# Mutating a minibinder against Hda

The target is the DnaA regulatory inactivator Hda from Pseudomonadota.

Target sequence: MQQLVLDLGLVPAPSLDNFIARGNEAVVAHLREWLQAHPRAPLPIYLWGPPGSGKTHLLRAAAHALAMSGDAVGWLDARTTTLQAFDEVWSVVLLDDVHDYTPQQQAAAFNWLVNAQSPTSGPQRAVLAAGDRPPADLPLRDDLRSRLGWGHVFQLRPLDEAERRAVLQRAAAARGMALPDEVVEYLLARFARDLSSLMALLERLDGYALRTQRAITTALVRAMLADE

Starting binder: SSDDVIIEDIEEEIDENGNLVITLYVRVPKEKVSEFLGFVLYRAAMGIVDFPATPVDDDDDDENAVRYRVTFVIVDGRAVLLSLVRLPN

Folding the sequences together gives this model.
Amino acid sequence: MQQLVLDLGLVPAPSLDNFIARGNEAVVAHLREWLQAHPRAPLPIYLWGPPGSGKTHLLRAAAHALAMSGDAVGWLDARTTTLQAFDEVWSVVLLDDVHDYTPQQQAAAFNWLVNAQSPTSGPQRAVLAAGDRPPADLPLRDDLRSRLGWGHVFQLRPLDEAERRAVLQRAAAARGMALPDEVVEYLLARFARDLSSLMALLERLDGYALRTQRAITTALVRAMLADE
Amino acid sequence: SSDDVIIEDIEEEIDENGNLVITLYVRVPKEKVSEFLGFVLYRAAMGIVDFPATPVDDDDDDENAVRYRVTFVIVDGRAVLLSLVRLPN
């Protein structure tokens, strides 16, 4: 196969250091210790909170740190239709958006949790999971719900408007993007409840501005949304 | 060059649901590992399938590079991460 050079661009690495921890200091401290532990504690960690609370950022930050350290990571989220079996090479499994799992995804998640606890060889594997509500309220089969609630459970406080603004501005600065205040307000107003959508829009906008060689304005954002 | 991130191999298969499963084997200079992992995790989390890459004739092997195996499935035009593994030397 012909080799390809991958163009990384200016994509900032997700980290616990660039998560706004106000009101969430305990979960960040616990994750930092957990990520650095040798051996890593296998007791499940479950994070819950509404959209915009930073769950995706924390899972991405954890995955980044784990992969940097040479840990192998298995991923399951509600978008996954390919339900692979537990892989013995994984030292950590990540389960995102468990509240949206189909019965098939729930079966796969349970299988992963059982095998993480009792692998064929080697130490127990670690588990980090996320959902939108406390474990007791999850619409999941009883055995899966029980296991997610058995370990450490952390509630994430959602970001307020000023905190979301700060995250957006920090992400733009990290990409070298100049966002006028009017563009920041436009993005926040249209996507106030969904930080993940804001980050995706920022990525699209950066690429669109580069492709069109245009300055970032609210007009450019509107053109991007109409065109794409 | 020895400072480039190189996709050395791509494996493709169709899963039992008809979805394309892609495995990338990537050689990463040690100084670019953080950037590479950030790139992968961000694009996969956002569902972005476009991975900008250009052909290279032949590249210098770097003994200090690390290798990763990254597996995605393509669902409804979006990339979904399945596995991220640092390969042994």
């Amino acid at each position: 196969m012909q080799q390809l050079v991958l163009d990384l661009g200016l994509v900032p690495a997700p980290s616990l250091d660039n998560f706004i921890a106000r009101g969430n200091e305990a979960v960040v401290a616990h994750l930092r210790e957990w990520l650095q532990a040798h051996p890593r504690a296998p007791l499940p960690i479950y994070l819950w909170g509404p959209p915009g609370s930073g769950k995706t950022h924390l899972l991405r930050a954890a995955a980044h740190a784990l992969a940097m350290s040479g840990d192998a990571v298995g991923w399951l989220d509600a978008r996954t239709t390919t339900l692979q079996a537990f892989d013995e090479v994984w030292s950590v499994v990540l389960l995102d958006d468990v509240h949206d799992y189909t019965p098939q995804q729930q079966a796969a998640a349970f299988n992963w949790l059982v095998n993480a606890q009792s692998p064929t060889s080697g130490p127990q594997r670690a588990v980090l999971a996320a959902g939108d509500r406390p474990p007791a309220d999850l619409p999941l089969r009883d055995d899966l719900r029980s296991r997610l609630g058995w370990g450490h459970v952390f509630q994430l406080r959602p970001l307020d408007e000023a905190e979301r603004r700060a995250v957006l501005q920090r992400a733009a600065a990290a990409r070298g993007m100049a966002l006028p205040d009017e563009v920041v307000e436009y993005l926040l107003a249209r996507f106030a409840r969904d930080l993940s959508s804001l980050m995706a829009l920022l990525e699209r906008l950066d690429g669109y501005a580069l492709r069109t060689q245009r300055a970032i304005t609210t007009a450019l954002v509107r053109a991007m949304l109409a065109d794409e | 060059s020895s400072d480039d991130v190189i996709i050395e191999d791509i494996e493709e298969e169709i899963d039992e649901n008809g979805n394309l499963v892609i495995t990338l084997y990537v050689r990463v200079p040690k100084e670019k590992v953080s950037e590479f992992l950030g790139f992968v995790l961000y694009r996969a989390a956002m569902g972005i399938v476009d991975f900008p890459a250009t052909p290279v004739d032949d590249d210098d092997d770097d003994e200090n590079a690390v290798r990763y195996r990254v597996t995605f499935v393509i669902v409804d035009g979006r990339a979904v991460l399945l596995s991220l593994v640092r390969l042994p030397n």

All structures and binding effects here are computed from modelled interfaces, not measured.

## Candidate 1: D to S at position 4, N to G at 17, L to F at 37

In the binder's loops, D4 touches target V5 and N17 hydrogen-bonds to the target's T81 backbone. Helical L37 rests against target H64, A67 and M68.

Modelling suggests a large loss of affinity, so the starting design stays. No reliable pose emerges. Phenylalanine may crowd the target helix, but any of the three mutations could be responsible.

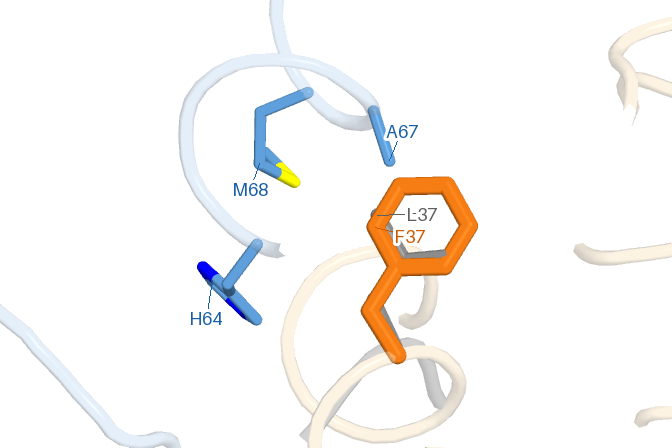
L to F at position 37 (old side chain gray, new orange), with target H64, A67 and M68 in blue. Throughout, dashed lines are the polar contacts of just the one model drawn; the text goes by what most predictions agree on, which may be fewer bonds.

## Candidate 2: I to V at position 6, P to E at 55, T to E at 71

On the binder's strands, I6 contacts target Q3 and V5, P55 contacts target Q2 and L4, and T71 has no stable partner.

Predicted engagement is comparable to the start, and nothing is kept. Binder E55 preserves proline's contacts, V6 loses target V5, and E71 hydrogen-bonds to target Q84. Gain and loss may cancel.

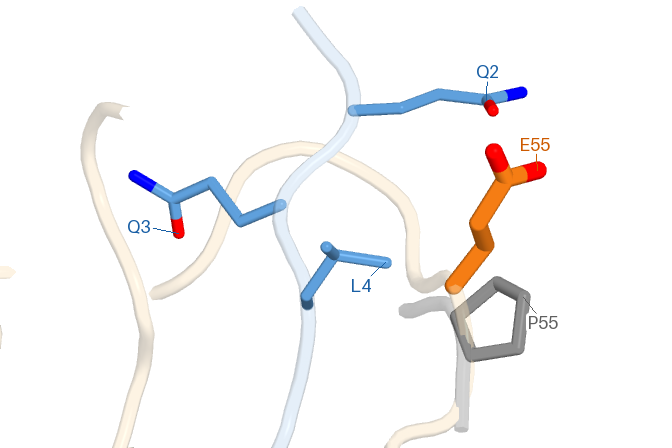
P to E at position 55, with target Q2, Q3 and L4.

## Candidate 3: A to V at position 44, A to R at 45, L to R at 84

In the binder helix, A44's backbone bonds to target R79 and A45 touches target R60. Strand residue L84 pairs with target V73 and contacts target A67.

Computed affinity is sharply down, and the candidate is dropped. With no dependable pose, the cause is conjecture: binder R45 may be repelled by the target arginines, and R84 puts charge at a nonpolar contact.

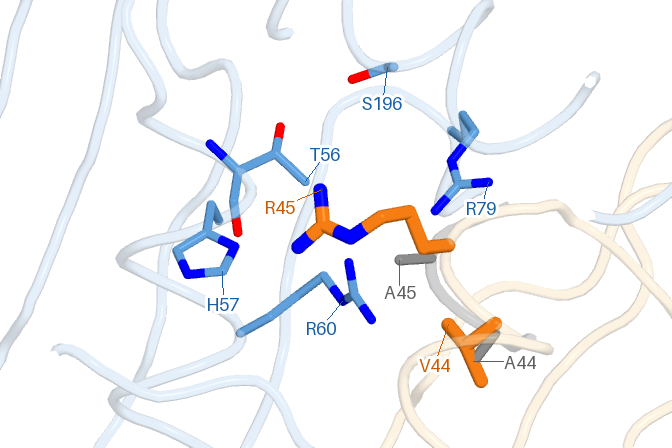
A to R at position 45 and A to V at 44, overlaid on the earlier pose near target R60 and R79.

## Candidate 4: Y to F at position 42, P to D at 55, Y to F at 68

Binder Y42, in the helix, touches target V11 and E203, while P55 meets target Q2 and L4. Strand residue Y68 lies against target A67 and hydrogen-bonds to its backbone.

These mutations hinder predicted binding and are discarded. Binder F42 trades target E203 for M199 and A200, D55 keeps only target L4, and F68 merely grazes target A67. Losing the hydroxyl at 68, and its hydrogen bond, plausibly contributes.

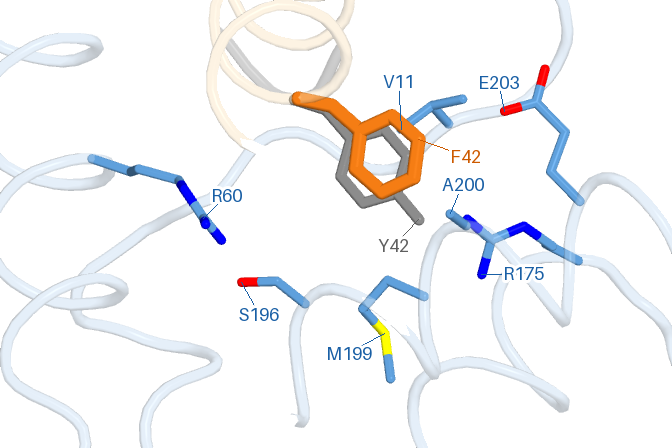
Y to F at position 42, with target V11, M199, A200 and E203.

## Candidate 5: D to E at positions 4 and 9, M to E at 46

Binder D4 touches target V5, strand residue D9 brushes target M1, and helical M46 contacts target A200.

The modelled grip is tighter, making this the best design so far. Binder E4 and E9 behave as before, and E46 has no steady partner. Binder V21 replaces V73 against target T82, and R69 loses its salt bridge to target D87. These contacts do not explain the gain.

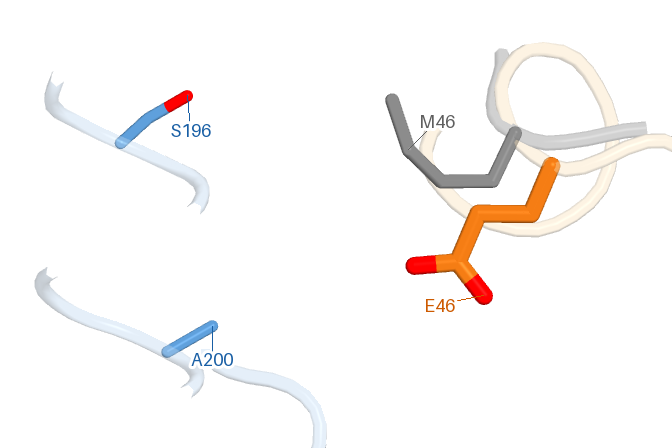
M to E at position 46, with target S196 and A200.

## Candidate 6: V to I at position 5, G to L at 38, L to I at 41

Binder loop residue V5 pairs with target L6 and packs against target L6 and L8. In the helix, G38 skims target V11, A13, P14 and H64, and L41 contacts target A63 and H64.

The interface is expected to be neither stronger nor weaker, so candidate 5 stays. Binder I5 retains its contacts, L38 packs against target P14 and H64, and I41 adds target R60. Losses elsewhere, including binder L37 against target H64, may offset this.

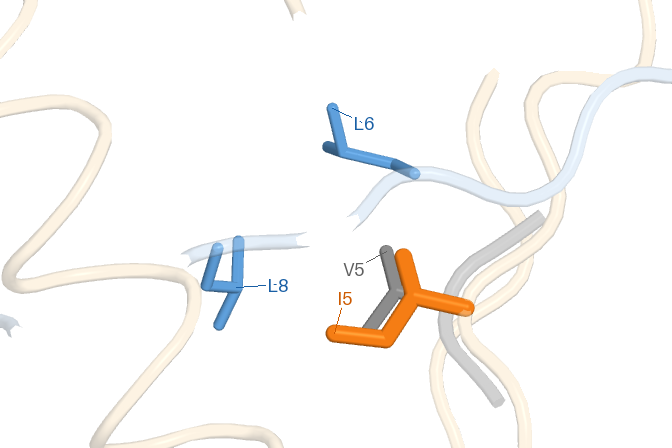
V to I at position 5, with target L6 and L8.

## Candidate 7: A to E at position 45, A to V at 53

Binder A45 now only grazes target R60 and R79, and strand residue A53 touches target L4.

Modelling suggests a gain in affinity, and both mutations carry forward. Binder E45 forms salt bridges with both arginines, despite the nearby negative charge of target D77. Binder V53 reaches target L4, V5 and L6. Charge pairing and fuller hydrophobic packing could both help, but neither is isolated.

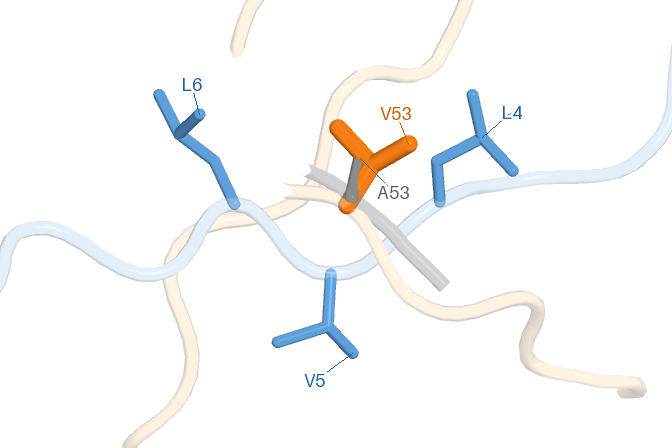
A to V at position 53, with target L4, V5 and L6.

## Candidate 8: N to D at position 19, E to L at 35, R to A at 43

Binder strand residue N19 touches and hydrogen-bonds to target T81. In the helix, E35 brushes target L8 and V11, while R43 contacts target V11 and salt-bridges target E203.

Predicted engagement improves over the best design so far, and all three are kept. Binder D19 retains the hydrogen bond, L35 packs against target L8, and A43 has no lasting contact. Binder E45 gains a hydrogen bond to target S196. These gains may outweigh the lost salt bridge.

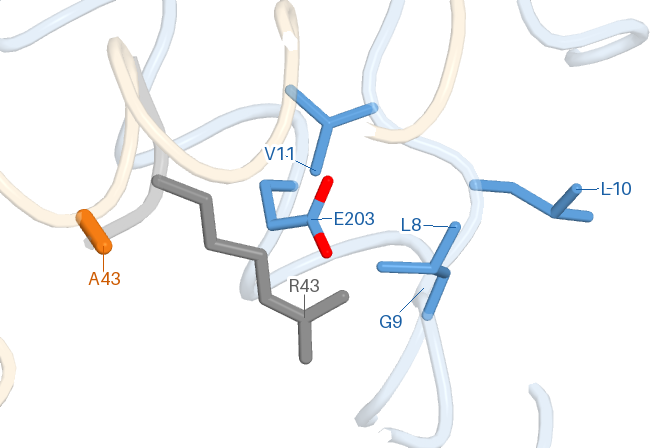
R to A at position 43, with target L8, V11 and E203.

## Candidate 9: I to A at position 7, E to S at 8, D to E at 58

Binder strand residue I7 pairs with target L4 and touches target L6. Its neighbour E8 and loop residue D58 both skim target M1 and Q3.

Computed affinity is far down, so candidate 8 stays. Binder A7 still pairs and packs, S8 remains marginal, and E58 engages target Q3. However, binder I6 loses target V5 and F36 loses target L6, suggesting that the smaller alanine may loosen this hydrophobic cluster.

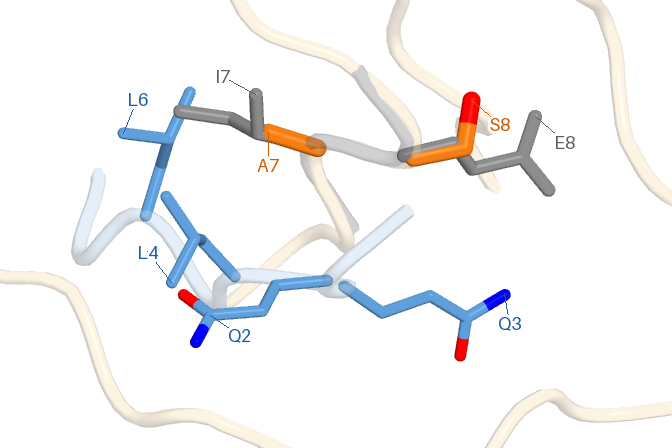
I to A at position 7 and E to S at 8, with target Q3, L4 and L6.

## Candidate 10: D to T at position 15, D to Y at 19

These binder strand aspartates hydrogen-bond to target T82 and T81, respectively.

The pair is predicted to be binding-neutral and is not kept. Binder T15 scarcely reaches target T82, and Y19 replaces its bond to target T81 with packing. Neither hydrogen bond appears essential.

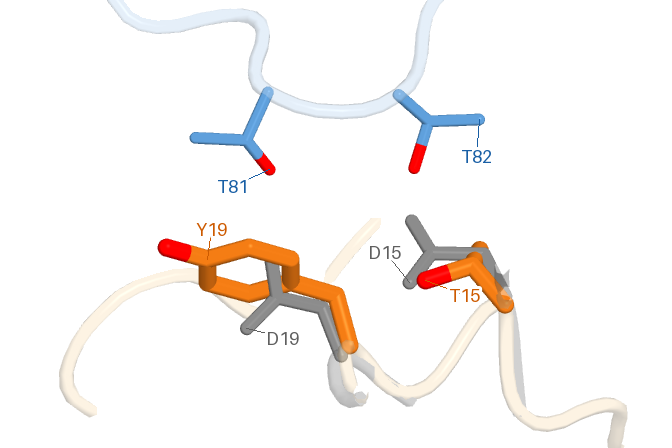
D to T at position 15 and D to Y at 19, with target T81 and T82.

## Candidate 11: V to A at position 80, S to R at 83, V to M at 85

Along the binder's last strand, V80 contacts target R79 and T80, S83 touches and hydrogen-bonds to target W90, and V85 meets target A72 and V89.

The modelled grip is much looser, and the candidate is dropped. Binder R83 gains a hydrogen bond to target Q84 and a salt bridge to target D87, but A80 nearly loses contact and M85 loses target V89. The polar gains apparently cannot replace close packing.

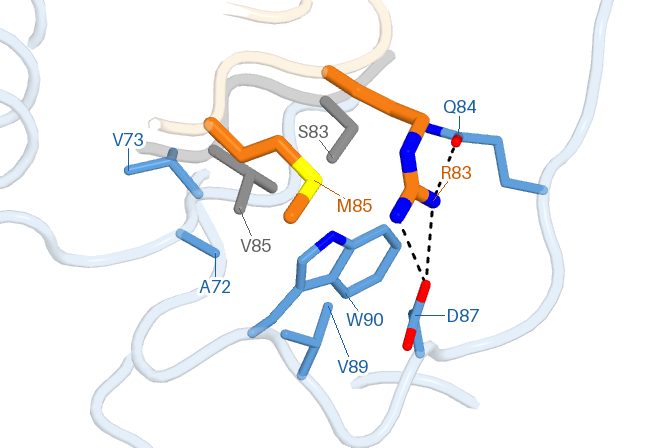
S to R at position 83 and V to M at 85, with target A72, Q84, D87, V89 and W90.

## Candidate 12: I to Q at position 7, L to Q at 41, E to D at 45

Binder I7 holds target L4 and L6, L41 touches target A63 and H64, and E45 bonds to target R60 and S196.

The interface is expected to become far weaker, so nothing carries forward. No trustworthy pose results. Glutamine may suit the two hydrophobic sites poorly, and aspartate may be too short to reach glutamate's partners.

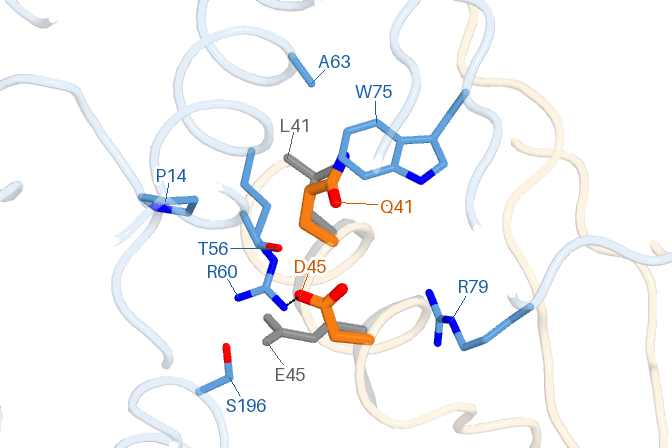
E to D at position 45 and L to Q at 41, with target R60, A63, R79 and S196.

## Candidate 13: I to M at position 7, E to I at 9, E to D at 46

Binder I7 engages target L4 and L6, E9 has no steady partner, and E46 grazes target A200.

Modelling suggests a loss of affinity, and candidate 8 stays. Binder M7 keeps the pairing and packs against both leucines, I9 brushes target M1, and D46 lacks stable contact. Farther off, binder Y68 and R86 lose hydrogen bonds to the target backbone. The local contacts offer no clear explanation.

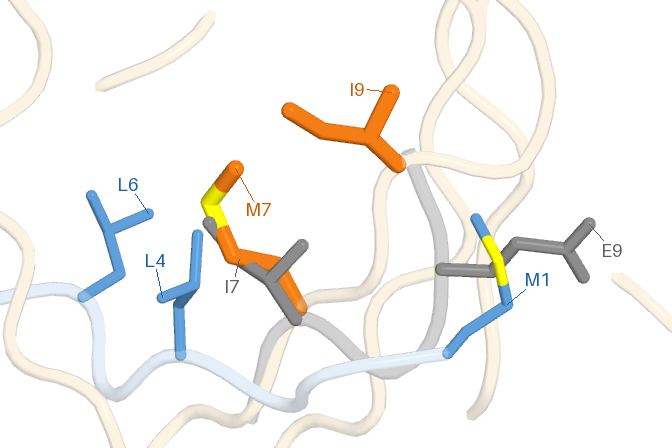
I to M at position 7 and E to I at 9, with target M1, L4 and L6.

## Candidate 14: I to N at position 7, D to N at 59, L to N at 82

Binder I7 lies along target L4 and L6, and loop residue D59 skims target Q3. Strand residue L82 pairs with target W75 and touches target T82.

Predicted engagement is greatly reduced, and the mutations are discarded. Binder N7 loses its pairing and packing, N59 has no stable partner, and N82 stays paired but shifts to target Q84. Polar amides in place of hydrophobic side chains are a likely cause.

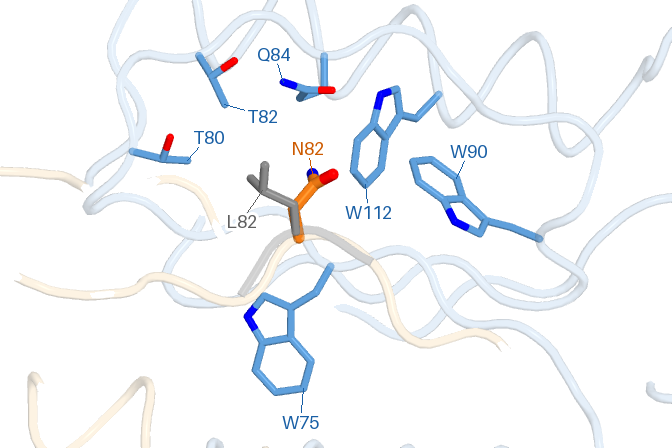
L to N at position 82, with target W75, T82 and Q84.

## Candidate 15: E to L at position 8, F to Y at 51, L to F at 82

Binder E8 grazes target M1 and Q3, loop residue F51 contacts target L6, and L82 meets target W75 and T82.

Computed affinity is about flat, so nothing is kept. Binder L8 packs against target Q3, Y51 retains target L6, and F82 stays paired while reaching target Q84, W90 and W112. Packing lost around target T81 and T82 may balance the ring's new contacts.

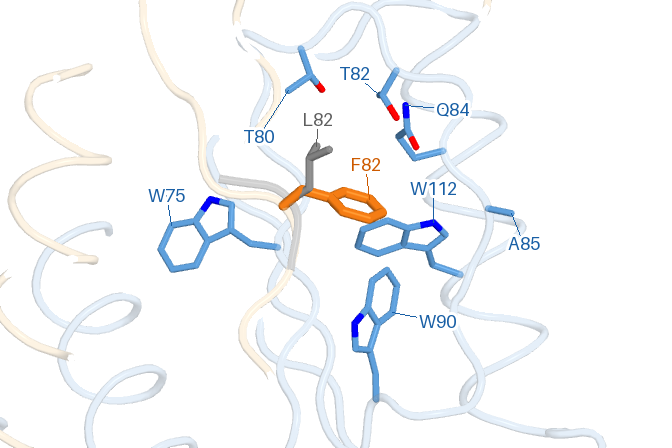
L to F at position 82, with target W75, Q84, W90 and W112.

## The final design and what Hda wants

Candidate 8 is best overall, carrying the mutations of candidates 5, 7 and 8. It has a confidently modelled interface and far better predicted binding than the start.

Final binder: SSDEVIIEEIEEEIDENGDLVITLYVRVPKEKVSLFLGFVLYAAEEGIVDFPVTPVDDDDDDENAVRYRVTFVIVDGRAVLLSLVRLPN

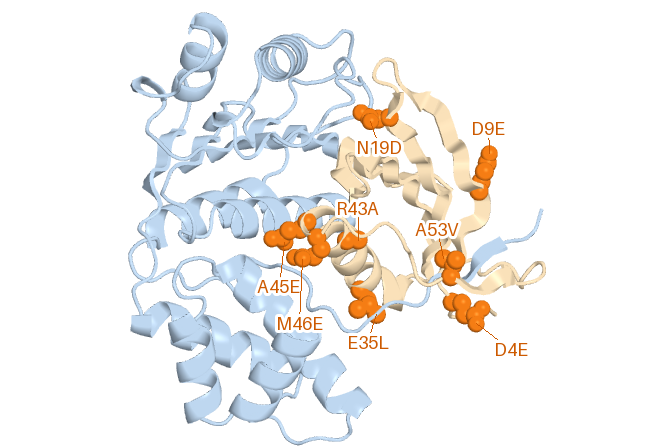
The final complex, with target pale blue, binder pale orange and mutated side chains as orange spheres.

The predictions favor enclosing the target's N-terminal segment, with backbone hydrogen bonds from binder positions 5, 7, 52, 54 and 56. Hydrophobic side chains at 5, 7, 35, 36, 39, 51 and 53 cover target L4, L6 and L8. Every candidate replacing binder I7 fares worse, though always alongside other mutations.

On the binder helix, they favor aliphatic residues at 37 and 41, and glutamate at 45 facing target R60. In the sheet, they favor keeping binder Y68, valines at 80 and 85, and hydrophobic residues at 82 and 84, whose backbones pair with target W75 and V73.

The models argue against polar replacements at 7, 41, 82 and 84, arginine or aspartate at 45, and giving up close packing for a new salt bridge. These remain inferences from mutations tested in groups.